The target was a YafQ family toxin from a bacterial type II toxin-antitoxin system.

Target sequence: MKYALAQTSQFKRELKRAVRRGCDLAAIRDVVHQLADGIPLPPRHRDHALTGNFAGFRECHVTPDWLLVYLIDGKHRKNPTLSRIFKKVSSQT

Starting nanobody sequence: EVQLVESGGGQVETGGSLRLSCQASGSTSSIDIMAWFRQRPGKEREFVATIIIDDGHATYGSSVKGRFTISRDNAKSTVYLQMNSLKPEDTAVYYCYAFGSYGESWGQGTQVTVSS

Structure prediction before any mutation:
């Protein structure tokens, strides 16, 4: 059975960059699949809601070094939009 | 929507070689990344190789690096996995995978069996 997730243009560009820089594609796919099926992410992914100017978005760790930001459609609550994927900055910048 | 069809699986002796093919059809211009995954008996599906369609940049899982080569033929919308120096632990169902702005697609899988 196929599924589809919405992706921003930024996510698409960042995904290619992440794969080129060594982000584990299997880890990315595993997280994306769980989100698409509405399955709660295991604690190791540290999935959490963002606040402030990013209210409505969620963030999780695909791997310790790589973050995924996504949006849950408030009306349907099932069709997340993949917004960003980027390498975690170890200090504030 | 993108459909993927694998071919080239089969049985081969240890040390042998096989070449898998995966042909994409449909909205192929929306594909950004193609990959091969495999599922060994009793194990979870695992990453084998990835290729970025735009420039052919390839990455590999550590257990296959140096033995497997992923390549593409964009004119045919086809990706290949050349598997050399095969070992019994390479026995698995191999799945083609594509990801892009349309979403993701999986092939139905092709069995590779490496006998000792």
């Amino acid at each position: 059975m196929k599924y589809a997730l919405a992706q921003t243009s930024q996510f698409k560009r960042e995904l290619k960059r992440a794969v080129r820089r060594g982000c584990d594609l299997a880890a990315i796919r595993d997280v994306v699949h769980q989100l698409a099926d509405g399955i709660p992410l295991p604690p190791r992914h540290r999935d959490h809601a963002l606040t402030g100017n990013f209210a409505g978005f969620r963030e999780c760790h695909v791997t310790p070094d790589w973050l995924l930001v996504y949006l849950i459609d408030g009306k349907h609550r099932k069709n997340p939009t993949l917004s960003r994927i980027f390498k975690k900055v170890s200090s504030q910048t | 929507e993108v459909q993927l069809v694998e071919s080239g699986g089969g049985q081969v002796e240890t040390g042998g070689s096989l070449r898998l093919s995966c042909q994409a059809s449909g909205s192929t211009s929306s594909i950004d990344i193609m990959a091969w995954f495999r599922q060994r008996p009793g194990k979870e599906r695992e990453f084998v190789a990835t290729i970025i369609i735009d420039d052919g940049h390839a990455t590999y899982g550590s257990s296959v690096k140096g033995r497997f080569t992923i390549s593409r033929d964009n004119a045919k919308s086809t990706v290949y996995l050349q598997m050399n120096s095969l070992k019994p632990e390479d026995t698995a169902v191999y799945y083609c995978y594509a990801f892009g702005s349309y979403g993701e697609s999986w092939g139905q899988g092709t069995q590779v069996t490496v006998s000792s």

All structures and binding outcomes described here were predicted by computation, and none was measured.

## Round 1: Gly100 and Ser101

The binder received proline in place of Gly100 and lysine in place of Ser101, both in its CDR3 loop (numbered sequentially along the chain). The starting nanobody, which served as the working design, could not be placed reliably on the toxin, so neither old residue had known partners. Predicted binding was essentially unchanged. The stiffer backbone and added charge left the placement uncertain, and the edits were dropped.

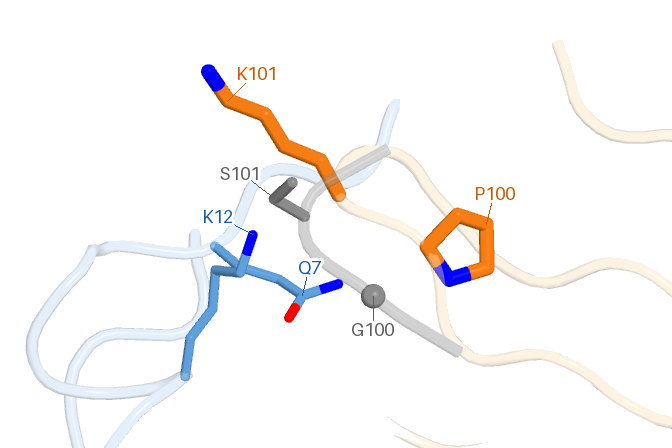
Proline in place of Gly100 and lysine in place of Ser101, with old side chains gray, new ones orange, and target Gln7 and Lys12 blue. Dashes in these pictures mark polar contacts in a single prediction; some don't hold up in repeat predictions, and the text doesn't count them.

## Round 2: Ala35 and Ile52

Isoleucine in place of Ala35 added bulk to CDR1, while threonine in place of Ile52 made CDR2 more polar. Predicted binding was weaker, and no dependable contacts were available to explain why.

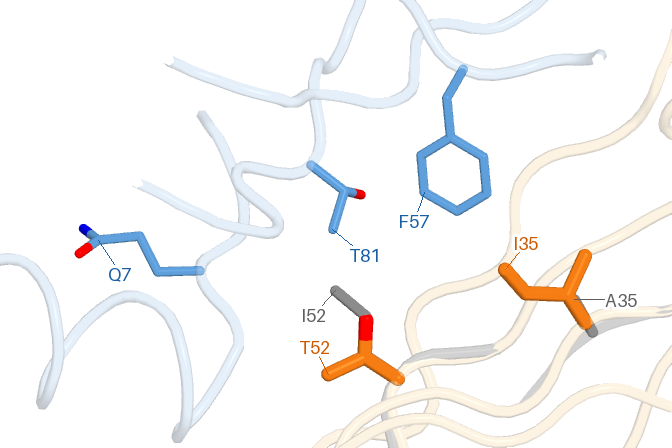
Isoleucine in place of Ala35 and threonine in place of Ile52, with target Gln7, Phe57 and Thr81 and the old binder overlaid on the new pose.

## Round 3: Asp32, Asp54 and Tyr97

Each binder loop took an edit: lysine in place of Asp32, proline in place of Asp54 and tryptophan in place of Tyr97. Together they weakened predicted binding. The variant's position on the toxin was unresolved, as was each edit's part in the loss.

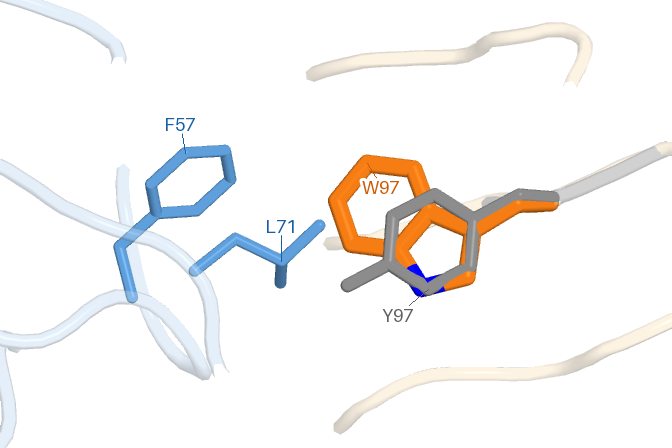
Tryptophan in place of Tyr97, with target Phe57 and Leu71 and the old binder overlaid on the new pose.

## Round 4: Asp55

Glutamine in place of Asp55 removed a negative charge from CDR2. The result was weaker predicted binding. This lone edit suggested that the carboxylate was useful, although no target partner could be assigned to it.

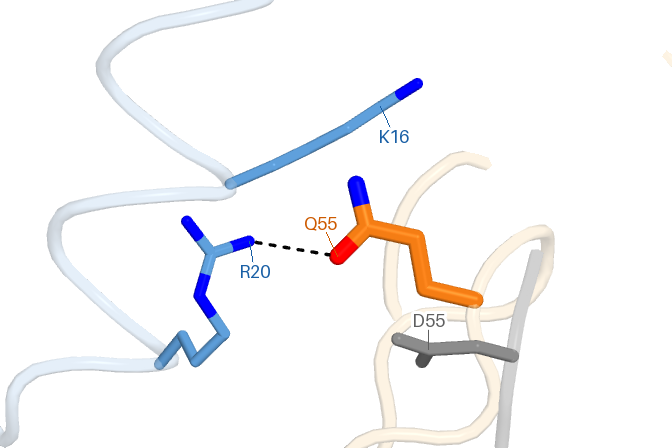
Glutamine in place of Asp55, shown with target Lys16 and Arg20.

## Round 5: Ser101 and Gly103

Glycine in place of Ser101 and tyrosine in place of Gly103 shifted a flexible point in CDR3 and added a ring. Predicted binding came out weaker, and the modelled complex was too uncertain to supply a reason.

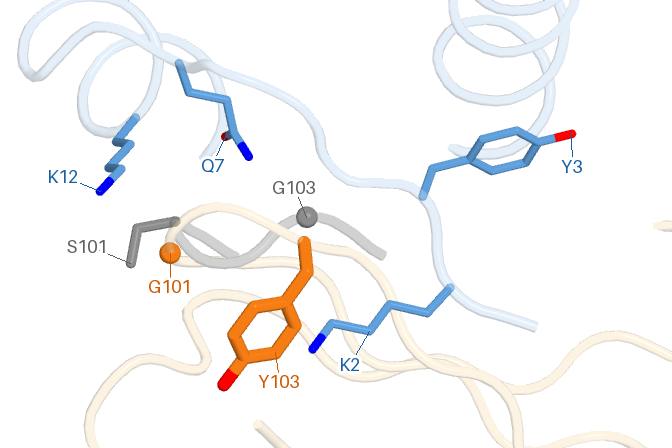
Glycine in place of Ser101 and tyrosine in place of Gly103, with target Lys2, Tyr3, Gln7 and Lys12.

## Round 6: Asp32, Thr59 and Ser101

This variant carried asparagine in place of Asp32, histidine in place of Thr59 and isoleucine in place of Ser101. It was predicted to bind more weakly than the working design. With no settled interface, the effects of lost charge and added bulk could not be traced.

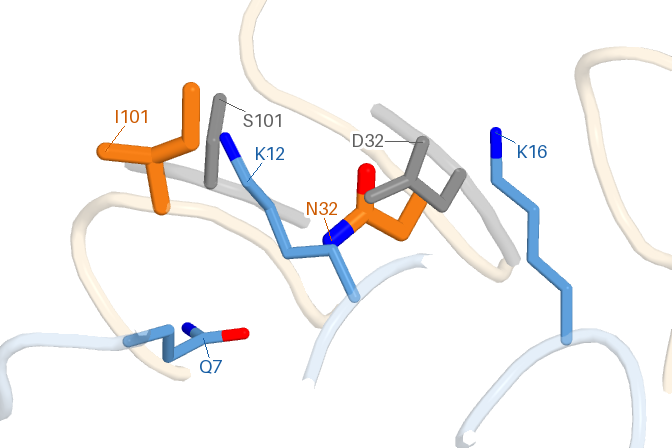
Asparagine in place of Asp32 and isoleucine in place of Ser101, with target Gln7, Lys12 and Lys16.

## Round 7: Ile52, Asp55 and His57

CDR2 received leucine in place of Ile52, asparagine in place of Asp55 and arginine in place of His57. Predicted binding weakened. The contacts were again undefined, but, as in round 4, making this loop less negative may have been costly.

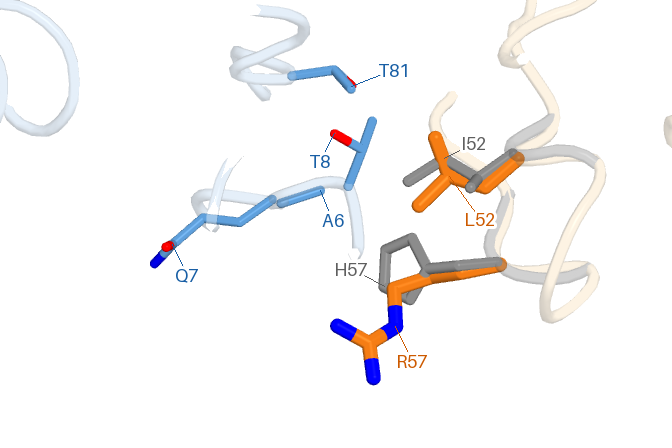
Leucine in place of Ile52 and arginine in place of His57, with target Ala6, Gln7, Thr8 and Thr81 and the old binder overlaid on the new pose.

## Round 8: Tyr102 and Ser105

Phenylalanine in place of Tyr102 and alanine in place of Ser105 each removed a hydroxyl from CDR3 of the starting sequence. Predicted binding was stronger, and this variant became the working design.

The nanobody now had a definite position on the toxin, yet neither new residue touched the target consistently. The benefit may have been indirect, perhaps through the shape of the loop, but the contacts did not explain it.

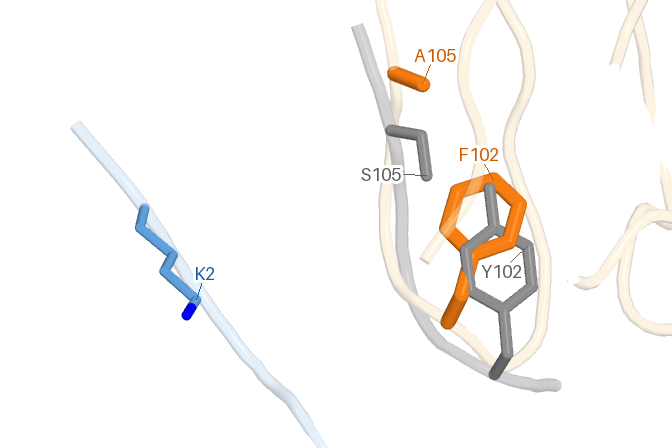
Phenylalanine in place of Tyr102 and alanine in place of Ser105, with target Lys2.

## Round 9: Ile52 and His57

The edits were leucine in place of Ile52 and tyrosine in place of His57. In the working design, Ile52 of CDR2 lay against Lys16, Val19 and Arg20 on a target helix, and His57 rested on the same arginine.

Predicted binding was weaker, and the binder lost its defined placement. Leucine branches farther from the backbone than isoleucine, and tyrosine is larger than histidine, so either could have spoiled the fit against the helix.

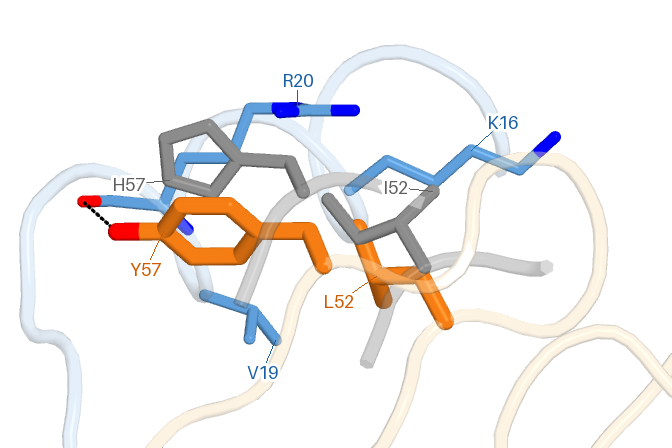
Leucine in place of Ile52 and tyrosine in place of His57, with target Lys16, Val19 and Arg20.

## Round 10: Asp32 and Asp54

Tyrosine in place of Asp32 was paired with proline in place of Asp54. The binder's Asp32 had only grazed target Lys12 and Lys16, whereas Asp54 had formed a salt bridge with Lys16.

The pair gave weaker predicted binding, with no reliable arrangement of the complex. Proline cannot make a salt bridge and also restricts the backbone, which offered a plausible cause here and in round 3, though it was never tried alone.

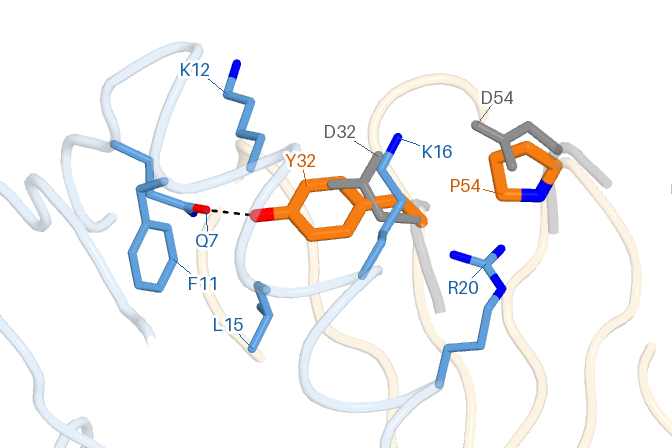
Tyrosine in place of Asp32 and proline in place of Asp54, with target residues including Lys12, Lys16 and Arg20.

## Round 11: Phe99

The sole edit was tryptophan in place of Phe99, a CDR3 residue whose ring had lain against target Gln7, Phe11 and Leu15. Predicted binding became much stronger, and the edit was carried forward.

Trp99 kept those partners, reached target Leu5, Val32 and Leu82 as well, and made a hydrogen bond to Gln7. The larger indole probably filled a hydrophobic hollow that phenylalanine had only partly occupied, while its ring NH offered a hydrogen-bond donor that phenylalanine lacks.

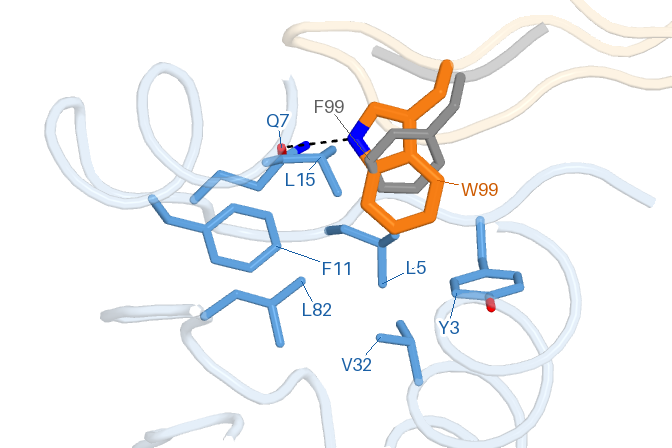
Tryptophan in place of Phe99, with target Tyr3, Leu5, Gln7, Phe11, Leu15, Val32 and Leu82.

## Round 12: Ile33 and His57

The binder took arginine in place of Ile33, which had touched target Leu15, and aspartate in place of His57, which had touched target Arg20. Predicted binding was weaker.

The nanobody adopted a different pose. Arg33 hydrogen-bonded to the backbone of target Gly38 and His76, while Asp57 formed a salt bridge with target Lys2 and a hydrogen bond with Tyr3. A charge beside the hydrophobic Leu15 may have disfavored the earlier arrangement, and the new polar contacts apparently did not compensate.

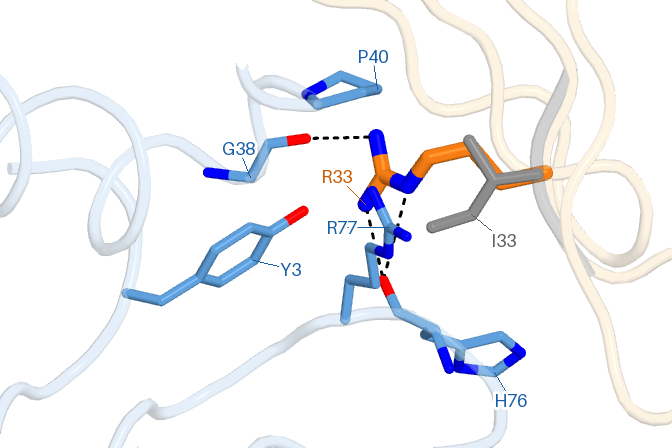
Arginine in place of Ile33, with target Tyr3, Gly38, Pro40, His76 and Arg77 and the old binder overlaid on the new pose.

## Round 13: Gly100 and Ala105

Aspartate in place of Gly100 came with serine in place of Ala105, a return to the starting residue. Gly100 had made a hydrogen bond to target Gln7 through its backbone, and Ala105 had lacked a regular partner. With stronger predicted binding, this variant took over as the working design.

Asp100 preserved the backbone bond, and Ser105 brushed target Met1. The larger changes lay elsewhere: binder Asp32 gained a salt bridge to target Lys16, and Tyr97 a hydrogen bond to target Arg29. Trp99 gave up target Val32 and Leu82 and met Leu25. The gain may therefore have come from a resettling of the interface, for which neither edit could be credited alone.

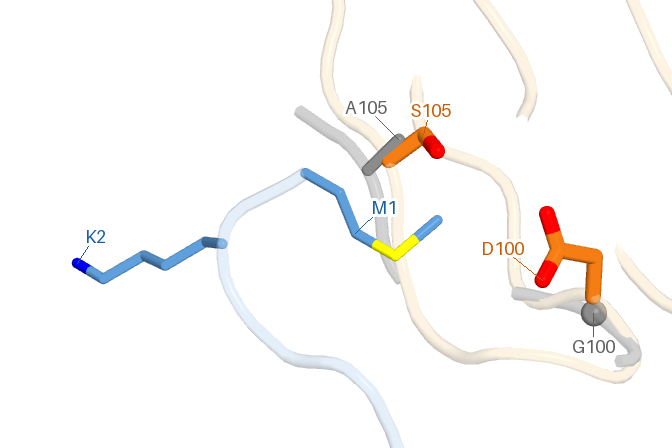
Aspartate in place of Gly100 and serine in place of Ala105, with target Met1 and Lys2.

## Round 14: Tyr97

Lysine was tried in place of Tyr97, which had leaned on target Leu25 and Arg29 and hydrogen-bonded to the latter. Predicted binding was much weaker, and the binder could no longer be positioned with confidence. The edit removed a broad ring and its hydroxyl and brought a positive charge toward an arginine, probably exchanging good packing for repulsion.

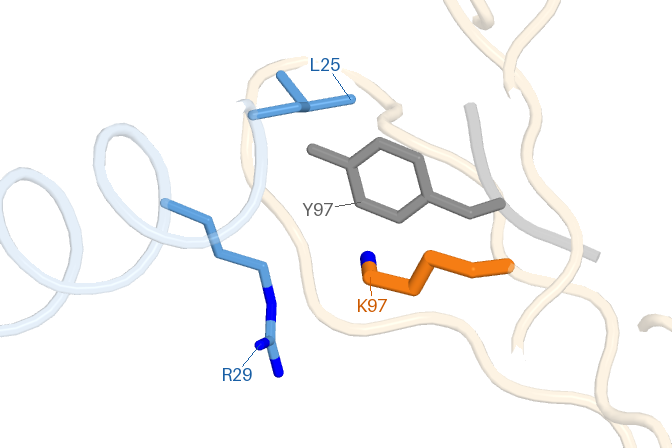
Lysine in place of Tyr97, with target Leu25 and Arg29.

## Round 15: Tyr97 and Trp99

Two CDR3 aromatics traded positions, with tryptophan in place of Tyr97 and tyrosine in place of Trp99. Tyr97 had engaged target Leu25 and Arg29, while Trp99 had nestled among target Leu5, Gln7, Phe11, Leu15, Leu25, Ile28 and Arg29. The exchange made predicted binding far weaker.

Trp97 kept the packing but lost the hydrogen bond to Arg29. Tyr99 still hydrogen-bonded to Gln7 but lay against only that residue and Leu15. Binder Phe47 gained contact with Leu25, but Asp32, Ile33 and Phe102 lost their links to target Lys16, Val19 and Leu5, respectively. An underfilled hollow at position 99 was a likely cause, consistent with round 11, although Trp97 may have contributed.

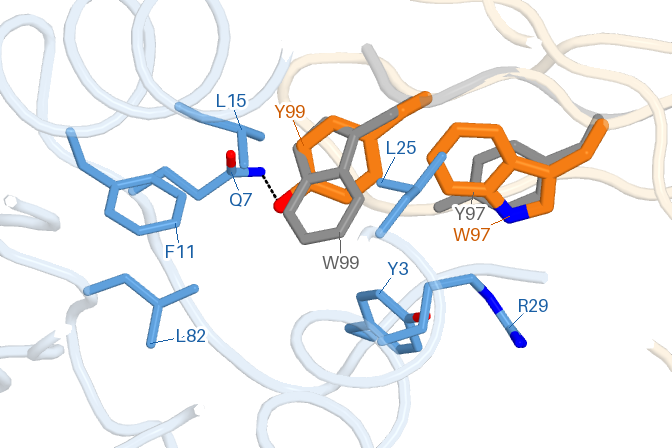
Tryptophan in place of Tyr97 and tyrosine in place of Trp99, with target residues including Gln7, Phe11, Leu15, Leu25 and Arg29.

## Round 16: Ile33 and Asp55

Serine in place of Ile33 was combined with leucine in place of Asp55. The isoleucine had covered target Leu15 and Val19, and the aspartate had formed a salt bridge with target Arg20.

Much weaker predicted binding followed, and no trustworthy pose emerged. Both edits seemed mismatched: a small polar group was offered to a hydrophobic patch, and a hydrocarbon to a positive charge. The latter echoed the loss of Asp55 in round 4.

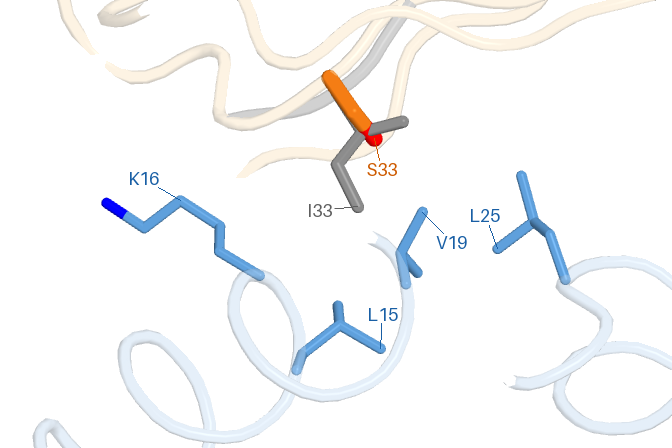
Serine in place of Ile33, with target Leu15, Lys16, Val19 and Leu25 and the variant overlaid on the earlier design's pose.

## Round 17: Asp32, Ile33 and Phe102

The binder received leucine in place of Asp32, leucine in place of Ile33 and tyrosine in place of Phe102. Asp32 had been salt-bridged to target Lys16, Ile33 had touched Leu15 and Val19, and the backbone of Phe102 had paired with that of target Leu5. Predicted binding grew stronger, and all three edits were kept.

Leu32 lay along target Lys12 and Lys16, presumably using the hydrocarbon stems of their side chains. Leu33 now met target Leu25, as did the framework residue Phe47, and Tyr102 retained the backbone bond. Added hydrophobic packing may have outweighed the lost salt bridge, though no edit was isolated.

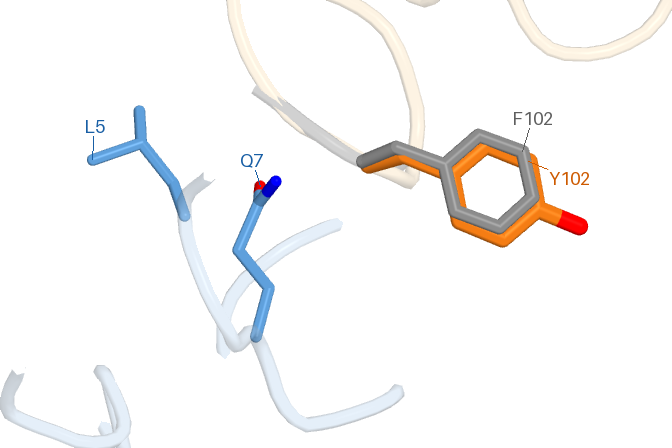
Tyrosine in place of Phe102, with target Leu5 and Gln7.

## What the predictions favored

The design from round 17 was the best overall, with far stronger predicted binding than the starting nanobody. It carried Leu32, Leu33, Trp99 and Asp100, both edits from round 8 having been reversed.

Final sequence: EVQLVESGGGQVETGGSLRLSCQASGSTSSILLMAWFRQRPGKEREFVATIIIDDGHATYGSSVKGRFTISRDNAKSTVYLQMNSLKPEDTAVYYCYAWDSYGESWGQGTQVTVSS

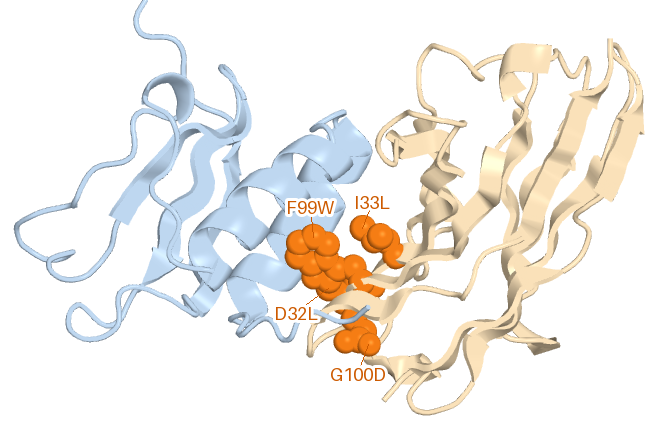
The whole final complex, with the target pale blue, the binder pale orange and side chains that differ from the start as orange spheres.

The predictions favored a binder anchored by tryptophan at position 99, set among target Leu5, Phe11, Leu15, Leu25 and Ile28 and hydrogen-bonded to Gln7. Around it, binder Leu33, Phe37 and Phe47 surrounded target Leu25, while Tyr97, Glu104 and Trp106 met target Arg29 with a hydrogen bond, a salt bridge and packing. The CDR3 backbone at positions 102 and 104 paired with that of target Leu5 and Tyr3, and either phenylalanine or tyrosine served at 102. The framework residues and Glu104 were never varied, so their value was inferred from contacts alone.

The target helix bearing Lys12, Lys16 and Arg20 was best matched by both charge and hydrocarbon: aspartates at binder positions 54 and 55, isoleucine at 52, histidine at 57 and leucine at 32. Single edits argued against lysine at 97, glutamine at 55 and the smaller phenylalanine at 99. Combined edits argued, less directly, against proline at 54, polar or charged residues at 33, and reshaping positions 52 and 57.